Q: The target is a TetR family transcriptional regulator from Methylococcales.

Target sequence: MNRIGRPRKGESAIRRDQLLDHALRLFVERGYGNVSLETIAREARVSLRTIYRHFGGKADLFGAVIRHYSDLLAATLPLDQALARPLEETLVAFGTHFISCFSRPEIVRLRAQLIAEAHQFPELAAEFYEQGPQRTLERLAAFFAVHQEAGRLVAMDPTFLAGQFISALRGERFQRQQLGLEGAPTDREVEKWAKQTVRLFLQGCLSRTIIG

Starting minibinder: SLLTPEQLLDMLITNIALVRYYTKVVEKKGKISEEEYEEAKENAAYWIKRAGKAYYLLKRAGPELFKESKPALRELAGNEEAWRKIEEEAAKLE

Structure prediction before any mutation:
């Protein structure tokens, strides 16, 4: 890293993550419409100019909060080394992380607030979808496409496969949690569900060449 | 949204992987149904445009990272015509 005009690696990422954590809490506690960038800047102990310079407006900052989580998911699906690890292990790791992230109480509450506010703030709905679900779907589709080229998965549209896999990971239990009928799953429950889902999915979409 | 150069590179890699997939399906013209061929063409065009936008944004936001990554990105595309079309789409935004 050069010392002219560039922040040191690590320090900048840590401060960014802390700002995003503050923003998430405020969005959840007060709702998107009731939170100002000035309040977020004050709580995170950064200048308002810093927020505008690095993120943009309030909708852009909200998008950055969402993308923080989709970045963590994308890290479980490295495209440059997609074939280096067993497919099942990679999908279980992705699925475990996806379910854990998706089931966090603060994420469940954020989604509920999004639904309540989306028609009033259409830019909010767009940022949520583009930075979270859409990005995750596209990364998973690209990951499947690499394996299809290698002859390890069926030659079905990779976006369709990704959508089906995500739906299976989400499962019926998400609706019950969203309605308040169940709490977040334990780490053991998450791992068990991810493994069962991946096993079922691969039995339906592994290449005939691999099966035999 | 203001994405970091690393986030933009990640987007571009993802987009190019999908460009690669659909251009290979297009190359199977005559071996797949006309419907599959036309859908693949539409998807290839869609992802080429998305890759072009990410290319443009990365080049502006992180020129050093872009320069370092460009040879690998071109290799990932695996199709010189597709790569050229990505560059053309990016040029439209300049």
């Amino acid at each position: 890293m050069n010392r002219i005009g560039r922040p040191r690696k690590g320090e900048s990422a840590i401060r960014r993550d802390q700002l995003l954590d503050h923003a998430l809490r405020l969005f959840v506690e007060r709702g998107y419409g009731n939170v100002s960038l000035e309040t977020i800047a004050r709580e995170a102990r950064v200048s308002l100019r810093t927020i505008y310079r690095h993120f943009g407006g309030k909708a852009d900052l909200f998008g950055a909060v969402i993308r923080h989580y989709s970045d963590l998911l994308a890290a479980t699906l490295p495209l440059d080394q997609a074939l280096a690890r067993p497919l099942e292990e990679t999908l279980v790791a992705f699925g475990t992380h996806f379910i854990s992230c998706f089931s966090r109480p603060e994420i469940v509450r954020l989604r509920a607030q999004l639904i309540a506010e989306a028609h009033q703030f259409p830019e909010l709905a767009a940022e949520f979808y583009e930075q979270g679900p859409q990005r995750t779907l596209e990364r998973l589709a690209a990951f499947f496409a690499v394996h299809q080229e290698a002859g390890r998965l069926v030659a079905m549209d990779p976006t369709f496969l990704a959508g089906q896999f995500i739906s299976a990971l989400r499962g019926e239990r998400f609706q019950r949690q969203q309605l308040g009928l169940e709490g977040a799953p334990t780490d053991r429950e998450v791992e068990k569900w991810a493994k069962q889902t991946v096993r079922l999915f691969l039995q339906g979409c592994l290449s005939r060449t691999i099966i035999g | 949204s203001l994405l970091t150069p690393e986030q933009l590179l990640d987007m571009l890699i993802t987009n190019i992987a999908l460009v690669r997939y659909y251009t290979k399906v297009v190359e199977k013209k005559g071996k797949i149904s006309e419907e599959e061929y036309e859908e693949a063409k539409e998807n290839a065009a869609y992802w080429i445009k998305r890759a072009g936008k990410a290319y443009y944004l990365l080049k502006r936001a992180g020129p050093e990272l872009f320069k370092e990554s460009k040879p690998a990105l071109r290799e990932l595309a695996g199709n010189e015509e597709a790569w050229r079309k990505i560059e053309e789409e990016a040029a439209k935004l300049e």

All structures and binding effects here are computed, not measured.

What comes of lysine in place of the binder's Met11 and isoleucine in place of Trp47?

A: Met11 grazes target Arg67, and Trp47 rests against target Glu138. The mutant is expected to reduce affinity greatly. It has no reliable modelled pose, so the cause is unclear.

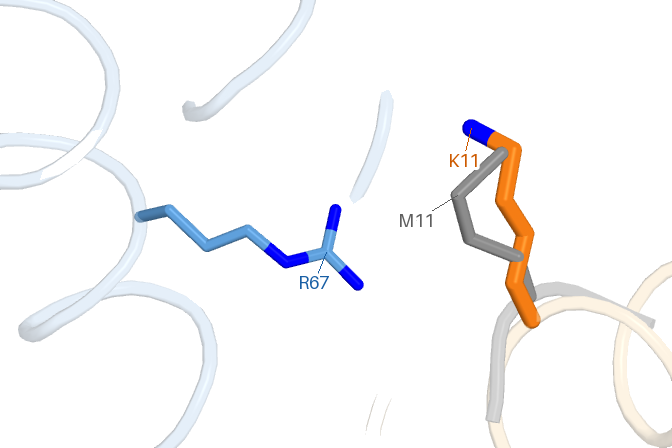
Lysine (orange) in place of binder Met11 (gray), with target Arg67 (blue). These views use one predicted model apiece and draw its polar contacts as dashes; the text counts only contacts that most of the models share.

Q: And glutamate in place of Tyr21, with leucine in place of Asn43?

A: Tyr21 lies against target Ala145, Gln148 and Pro158, while Asn43 brushes target Asp157. A large reduction in affinity is expected. No clear pose emerges, perhaps because glutamate suits that largely nonpolar patch poorly.

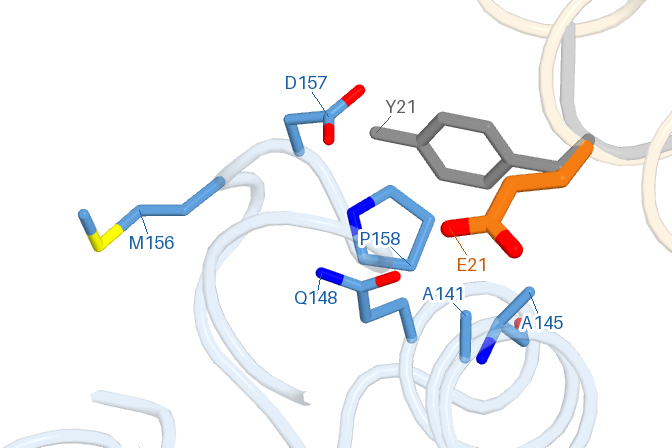
Glutamate in place of Tyr21, overlaid on the parent's pose, with target Ala145, Gln148 and Pro158.

Q: Lysine in place of both Thr14 and Arg20?

A: Thr14 touches target Glu138, and Arg20 forms a salt bridge with target Glu149. This pair is expected to reduce affinity sharply. Although lysine keeps the charge at position 20, no dependable pose remains to explain the loss.

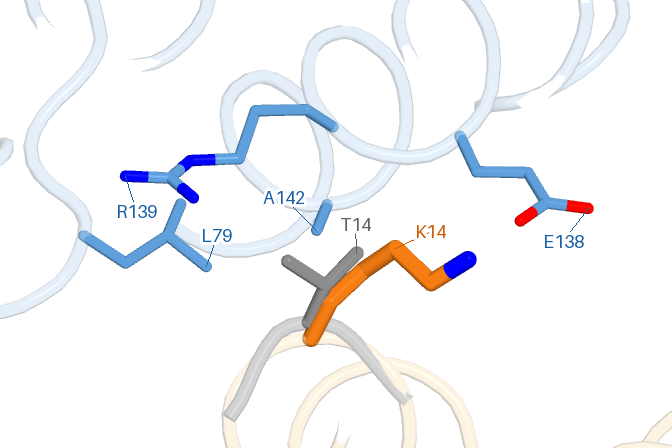
Lysine in place of Thr14, overlaid on the parent's pose, with target Glu138 and Arg139.

Q: What about tryptophan in place of Ile13 and tyrosine in place of Arg20?

A: Ile13 meets target Leu79, and Arg20 pairs with target Glu149. Expected affinity is greatly reduced, and placement is uncertain. Added bulk or lost charge could be responsible.

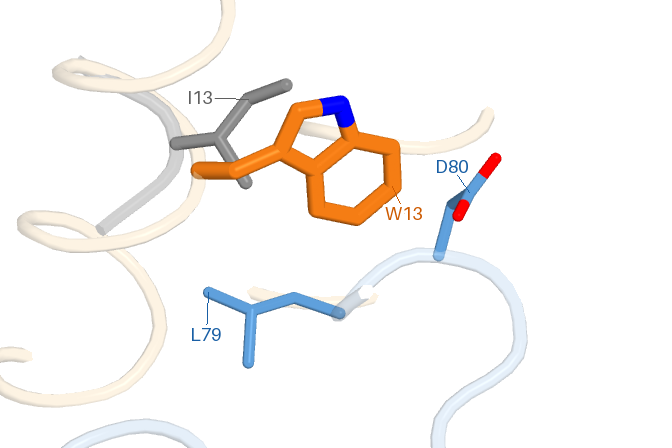
Tryptophan in place of Ile13, with target Leu79 and Asp80.

Q: Glutamate in place of Arg20, plus tryptophan in place of Glu64?

A: Arg20 bridges to target Glu149, while Glu64 has no lasting contact. The mutant is expected to reduce affinity steeply. Its pose is unresolved, but repulsion between binder Glu20 and target Glu149 is plausible.

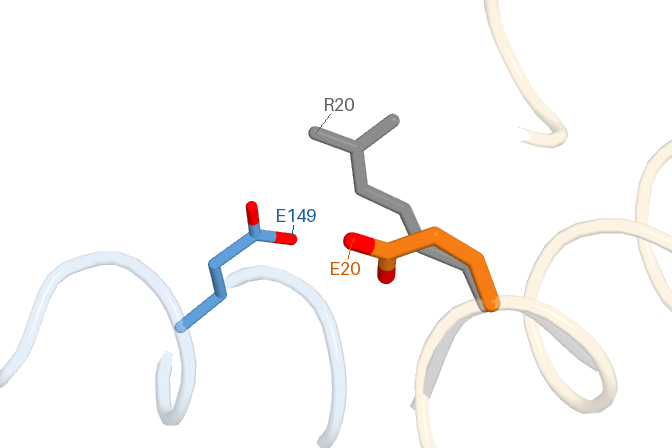
Glutamate in place of Arg20, overlaid on the parent's pose, with target Glu149.

Q: Histidine in place of Leu2 and isoleucine in place of Ala17?

A: Leu2 sits against target Phe55, and Ala17 just reaches target Leu79 and Ala142. Together the substitutions are expected to reduce affinity. Without a trustworthy pose, neither can be singled out.

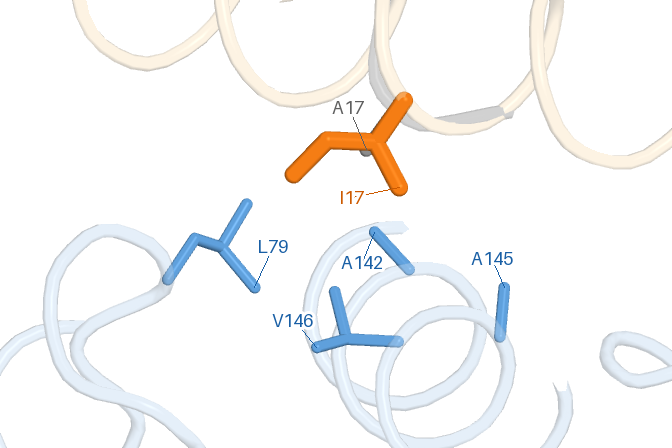
Isoleucine in place of Ala17, overlaid on the parent's pose, with target Leu79, Ala142 and Val146.

Q: How does asparagine fare in place of both Ser1 and Lys24?

A: Ser1 makes a backbone hydrogen bond with target Asp60, and Lys24 a salt bridge with target Glu149. Reduced affinity is expected. The binder's position is uncertain, so contacts offer no explanation.

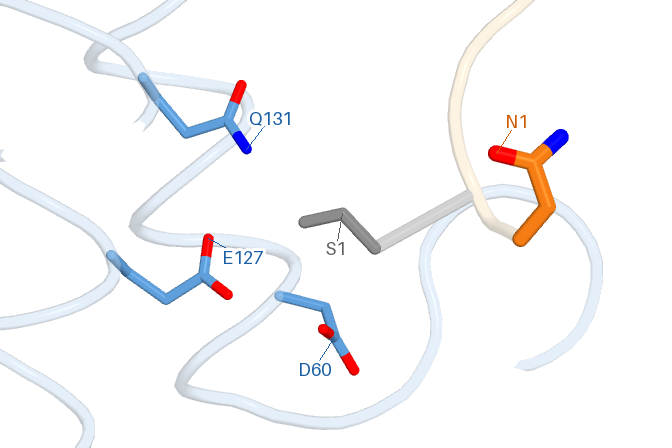
Asparagine in place of Ser1, overlaid on the parent's pose, with target Asp60 and Glu127.

Q: Lysine in place of both Gln7 and Arg50?

A: Gln7 touches target Arg67 and hydrogen-bonds to target Asp71, and Arg50 pairs with target Glu138. This is expected to reduce affinity. Both lysines form salt bridges with those acids, but Lys7 approaches target Arg16, which may repel it.

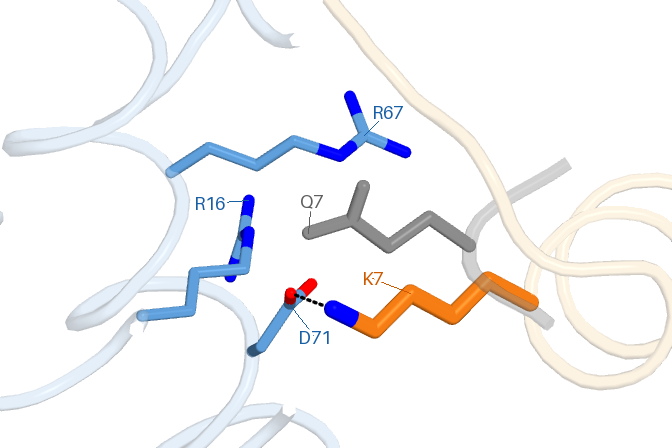
Lysine in place of Gln7, with target Arg16, Arg67 and Asp71.

Q: Aspartate in place of Ser1, with phenylalanine in place of Glu64?

A: Ser1 has its backbone bond with target Asp60, and Glu64 lacks a steady partner. The pair is expected to reduce affinity. No firm pose results, though an acid near target Asp60 might be unfavorable.

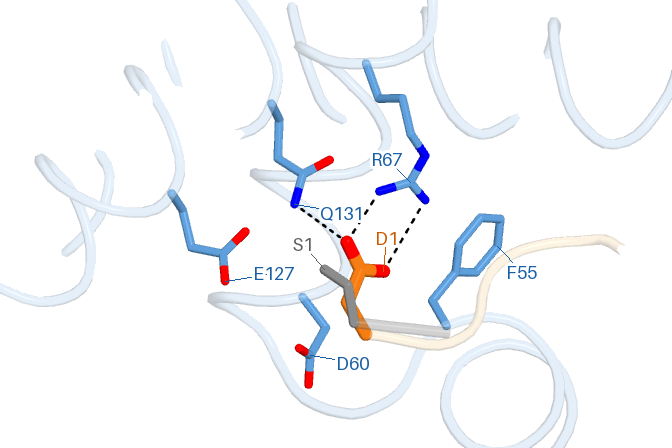
Aspartate in place of Ser1, with target Asp60, Arg67 and Glu127.

Q: And isoleucine in place of both Leu3 and Arg50?

A: Leu3 leans on target Arg67, while Arg50 bridges to target Glu138. Affinity is expected to be much reduced. The pose is unreliable, and losing the salt bridge may contribute.

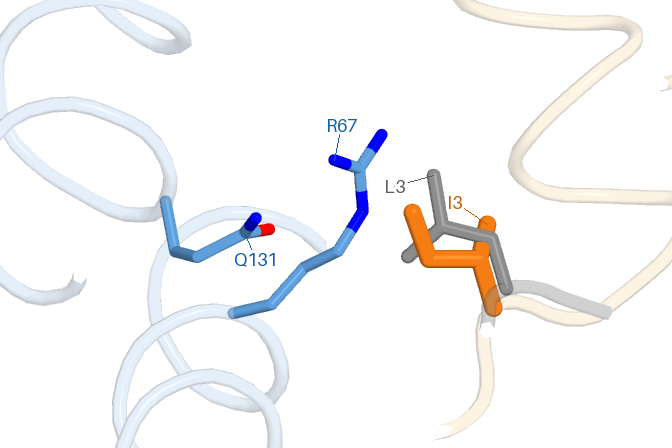
Isoleucine in place of Leu3, overlaid on the parent's pose, with target Arg67 and Gln131.

Q: Tyrosine in place of Leu3 and histidine in place of Asn15?

A: In the parent, still the starting design, Leu3 contacts target Arg67 and Asn15 has no steady partner. This mutant is expected to enhance affinity and becomes the parent. Tyr3 lies against target Arg67 and Gln131, hydrogen-bonding to the latter, and His15 hydrogen-bonds to target Glu138. These bonds may outweigh losses elsewhere, including binder Asp10's salt bridge to target Arg135.

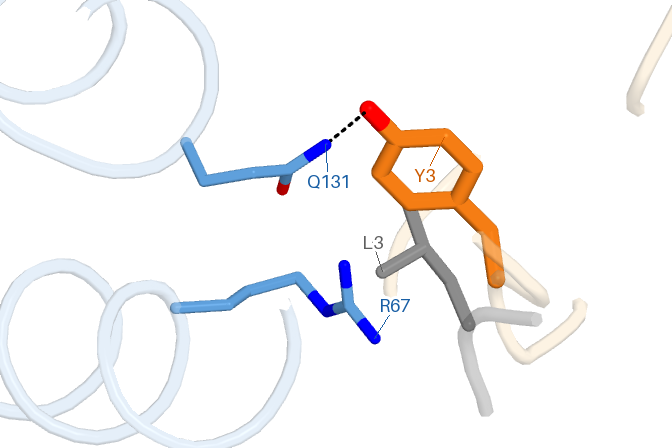
Tyrosine in place of Leu3, with target Arg67 and Gln131.

Q: Lysine in place of Leu2, with phenylalanine in place of Trp47?

A: Leu2 now has a backbone hydrogen bond with target Arg67, and Trp47 touches target Glu138. Expected affinity is about unchanged, so the parent stays. Both contacts survive. Lys2 adds a salt bridge to target Glu127, and binder Tyr46 bonds to target Gln134, but binder Ser1 loses hydrogen bonds, possibly cancelling the gains.

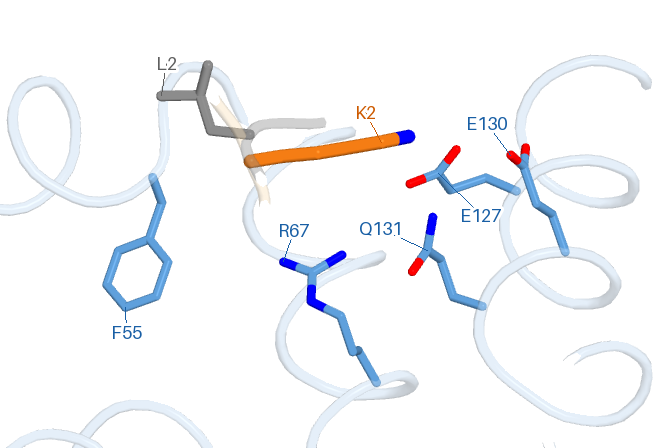
Lysine in place of Leu2, with target Arg67 and Glu127.

Q: What if lysine in place of Leu2 comes with leucine in place of Tyr3?

A: Both parent residues engage target Arg67, and Tyr3 also bonds to target Gln131. The combination is expected to reduce affinity. Lys2 shifts to target Phe55, and Leu3 keeps only target Arg67. Since Lys2 is tolerated in the previous mutant, losing tyrosine is the likelier cause.

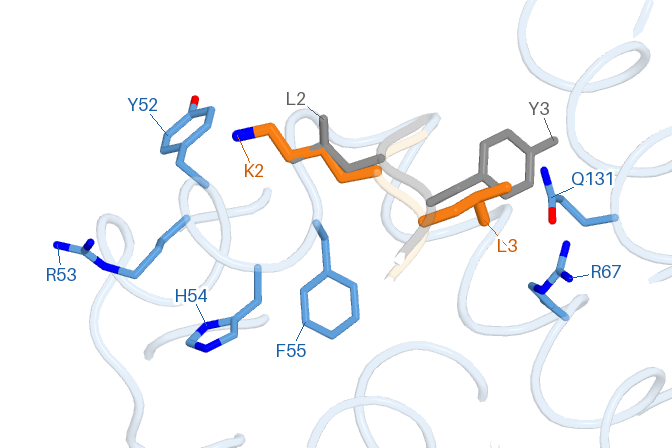
Lysine in place of Leu2 and leucine in place of Tyr3, with target Phe55, Arg67 and Gln131.

Q: Phenylalanine in place of Leu18 and asparagine in place of Tyr21?

A: Leu18 covers target Ala141 and Ala142, and Tyr21 covers target Ala145, Gln148 and Pro158. This is expected to reduce affinity greatly. No convincing pose appears, perhaps from crowding at position 18 or losing the ring at 21.

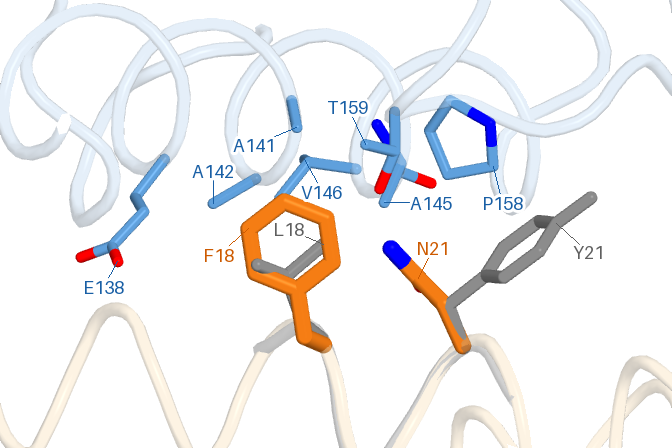
Phenylalanine in place of Leu18 and asparagine in place of Tyr21, overlaid on the parent's pose, with target Ala141, Ala145 and Pro158.

Q: Isoleucine in place of Ala17 and tryptophan in place of Tyr21?

A: Ala17 skims target Leu79, Ala142 and Ala145, beside Tyr21's patch of target Ala145, Gln148 and Pro158. Enhanced affinity is expected, and both substitutions carry forward. Ile17 nestles against target Leu79, Ala142 and Val146. Trp21 keeps its patch, extends to target Met156 and Asp157, and hydrogen-bonds to target Gln148. The larger side chains probably fill this surface better, although Ile17 also appears in an unfavorable mutant with His2, so its own contribution is uncertain.

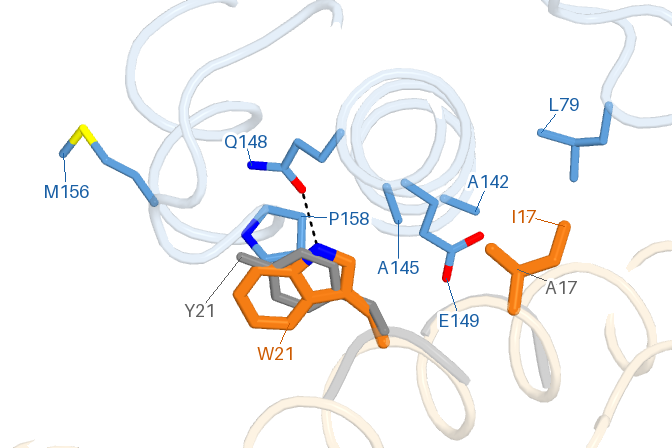
Isoleucine in place of Ala17 and tryptophan in place of Tyr21, with target Leu79, Ala142, Gln148 and Pro158.

Q: On this parent, what about asparagine in place of both Ser1 and Lys24?

A: Ser1 still bonds with target Asp60, and Lys24 pairs with target Glu149. This time affinity is expected to hold roughly steady, and the parent is kept. Asn1 hydrogen-bonds to target Arg67 and Glu127, while Asn24 scarcely reaches target Glu149. The remodelled interface may depend less on that salt bridge.

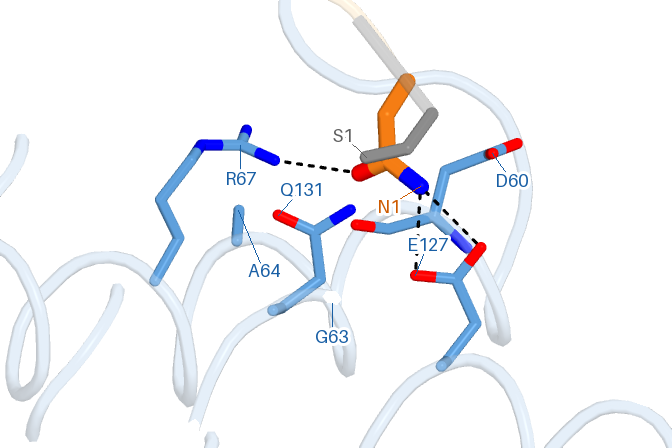
Asparagine in place of Ser1, with target Asp60, Arg67 and Glu127.

Q: Serine in place of Asn43 and phenylalanine in place of Trp47?

A: Asn43 grazes target Asp157, and Trp47 rests on target Glu138. The mutant is expected to enhance affinity and replaces the parent. Ser43 has no lasting contact, Phe47 stays against target Glu138, and binder Tyr46 gains a hydrogen bond to target Gln134. That bond also appears in the neutral mutant containing Phe47, so the contacts do not fully explain the gain.

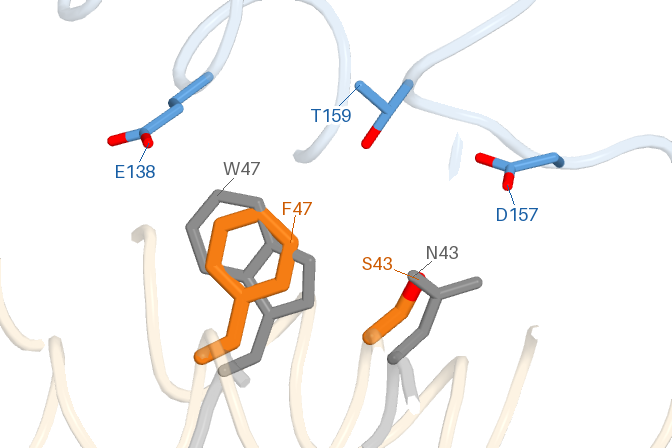
Serine in place of Asn43 and phenylalanine in place of Trp47, with target Glu138, Asp157 and Thr159.

Q: Which design is best overall?

A: The one carrying Tyr3, His15, Ile17, Trp21, Ser43 and Phe47, which together are expected to enhance affinity greatly over the start.

Its sequence: SLYTPEQLLDMLITHIILVRWYTKVVEKKGKISEEEYEEAKESAAYFIKRAGKAYYLLKRAGPELFKESKPALRELAGNEEAWRKIEEEAAKLE

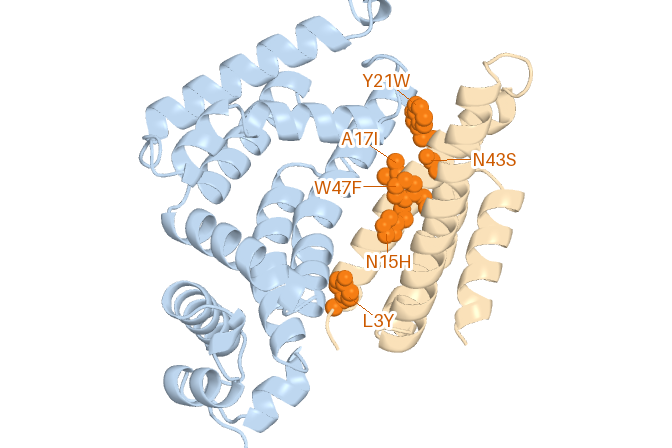
The final complex, with the target pale blue, the binder pale orange and substituted side chains as orange spheres.

Q: What does this target want from a binder?

A: The predictions favor a nonpolar face on the binder's first helix. Aliphatic residues at 17 and 18 cover target Leu79, Ala141, Ala142 and Val146, and a large aromatic at 21 spans target Ala145 and Pro158. They also favor tyrosine at 3 beside target Arg67 and Gln131, and surrounding target Glu138 with binder Thr14, His15, an aromatic at 47 and Arg50. Complementary charges complete the interface, with binder Asp10 facing target Arg139, and binder Arg20 and the more dispensable Lys24 facing target Glu149.

They disfavor mutants that put a smaller polar or acidic residue at 21, replace Arg20 or Arg50, or bring like charges together. Because the substitutions come in pairs, each single-position preference remains an inference.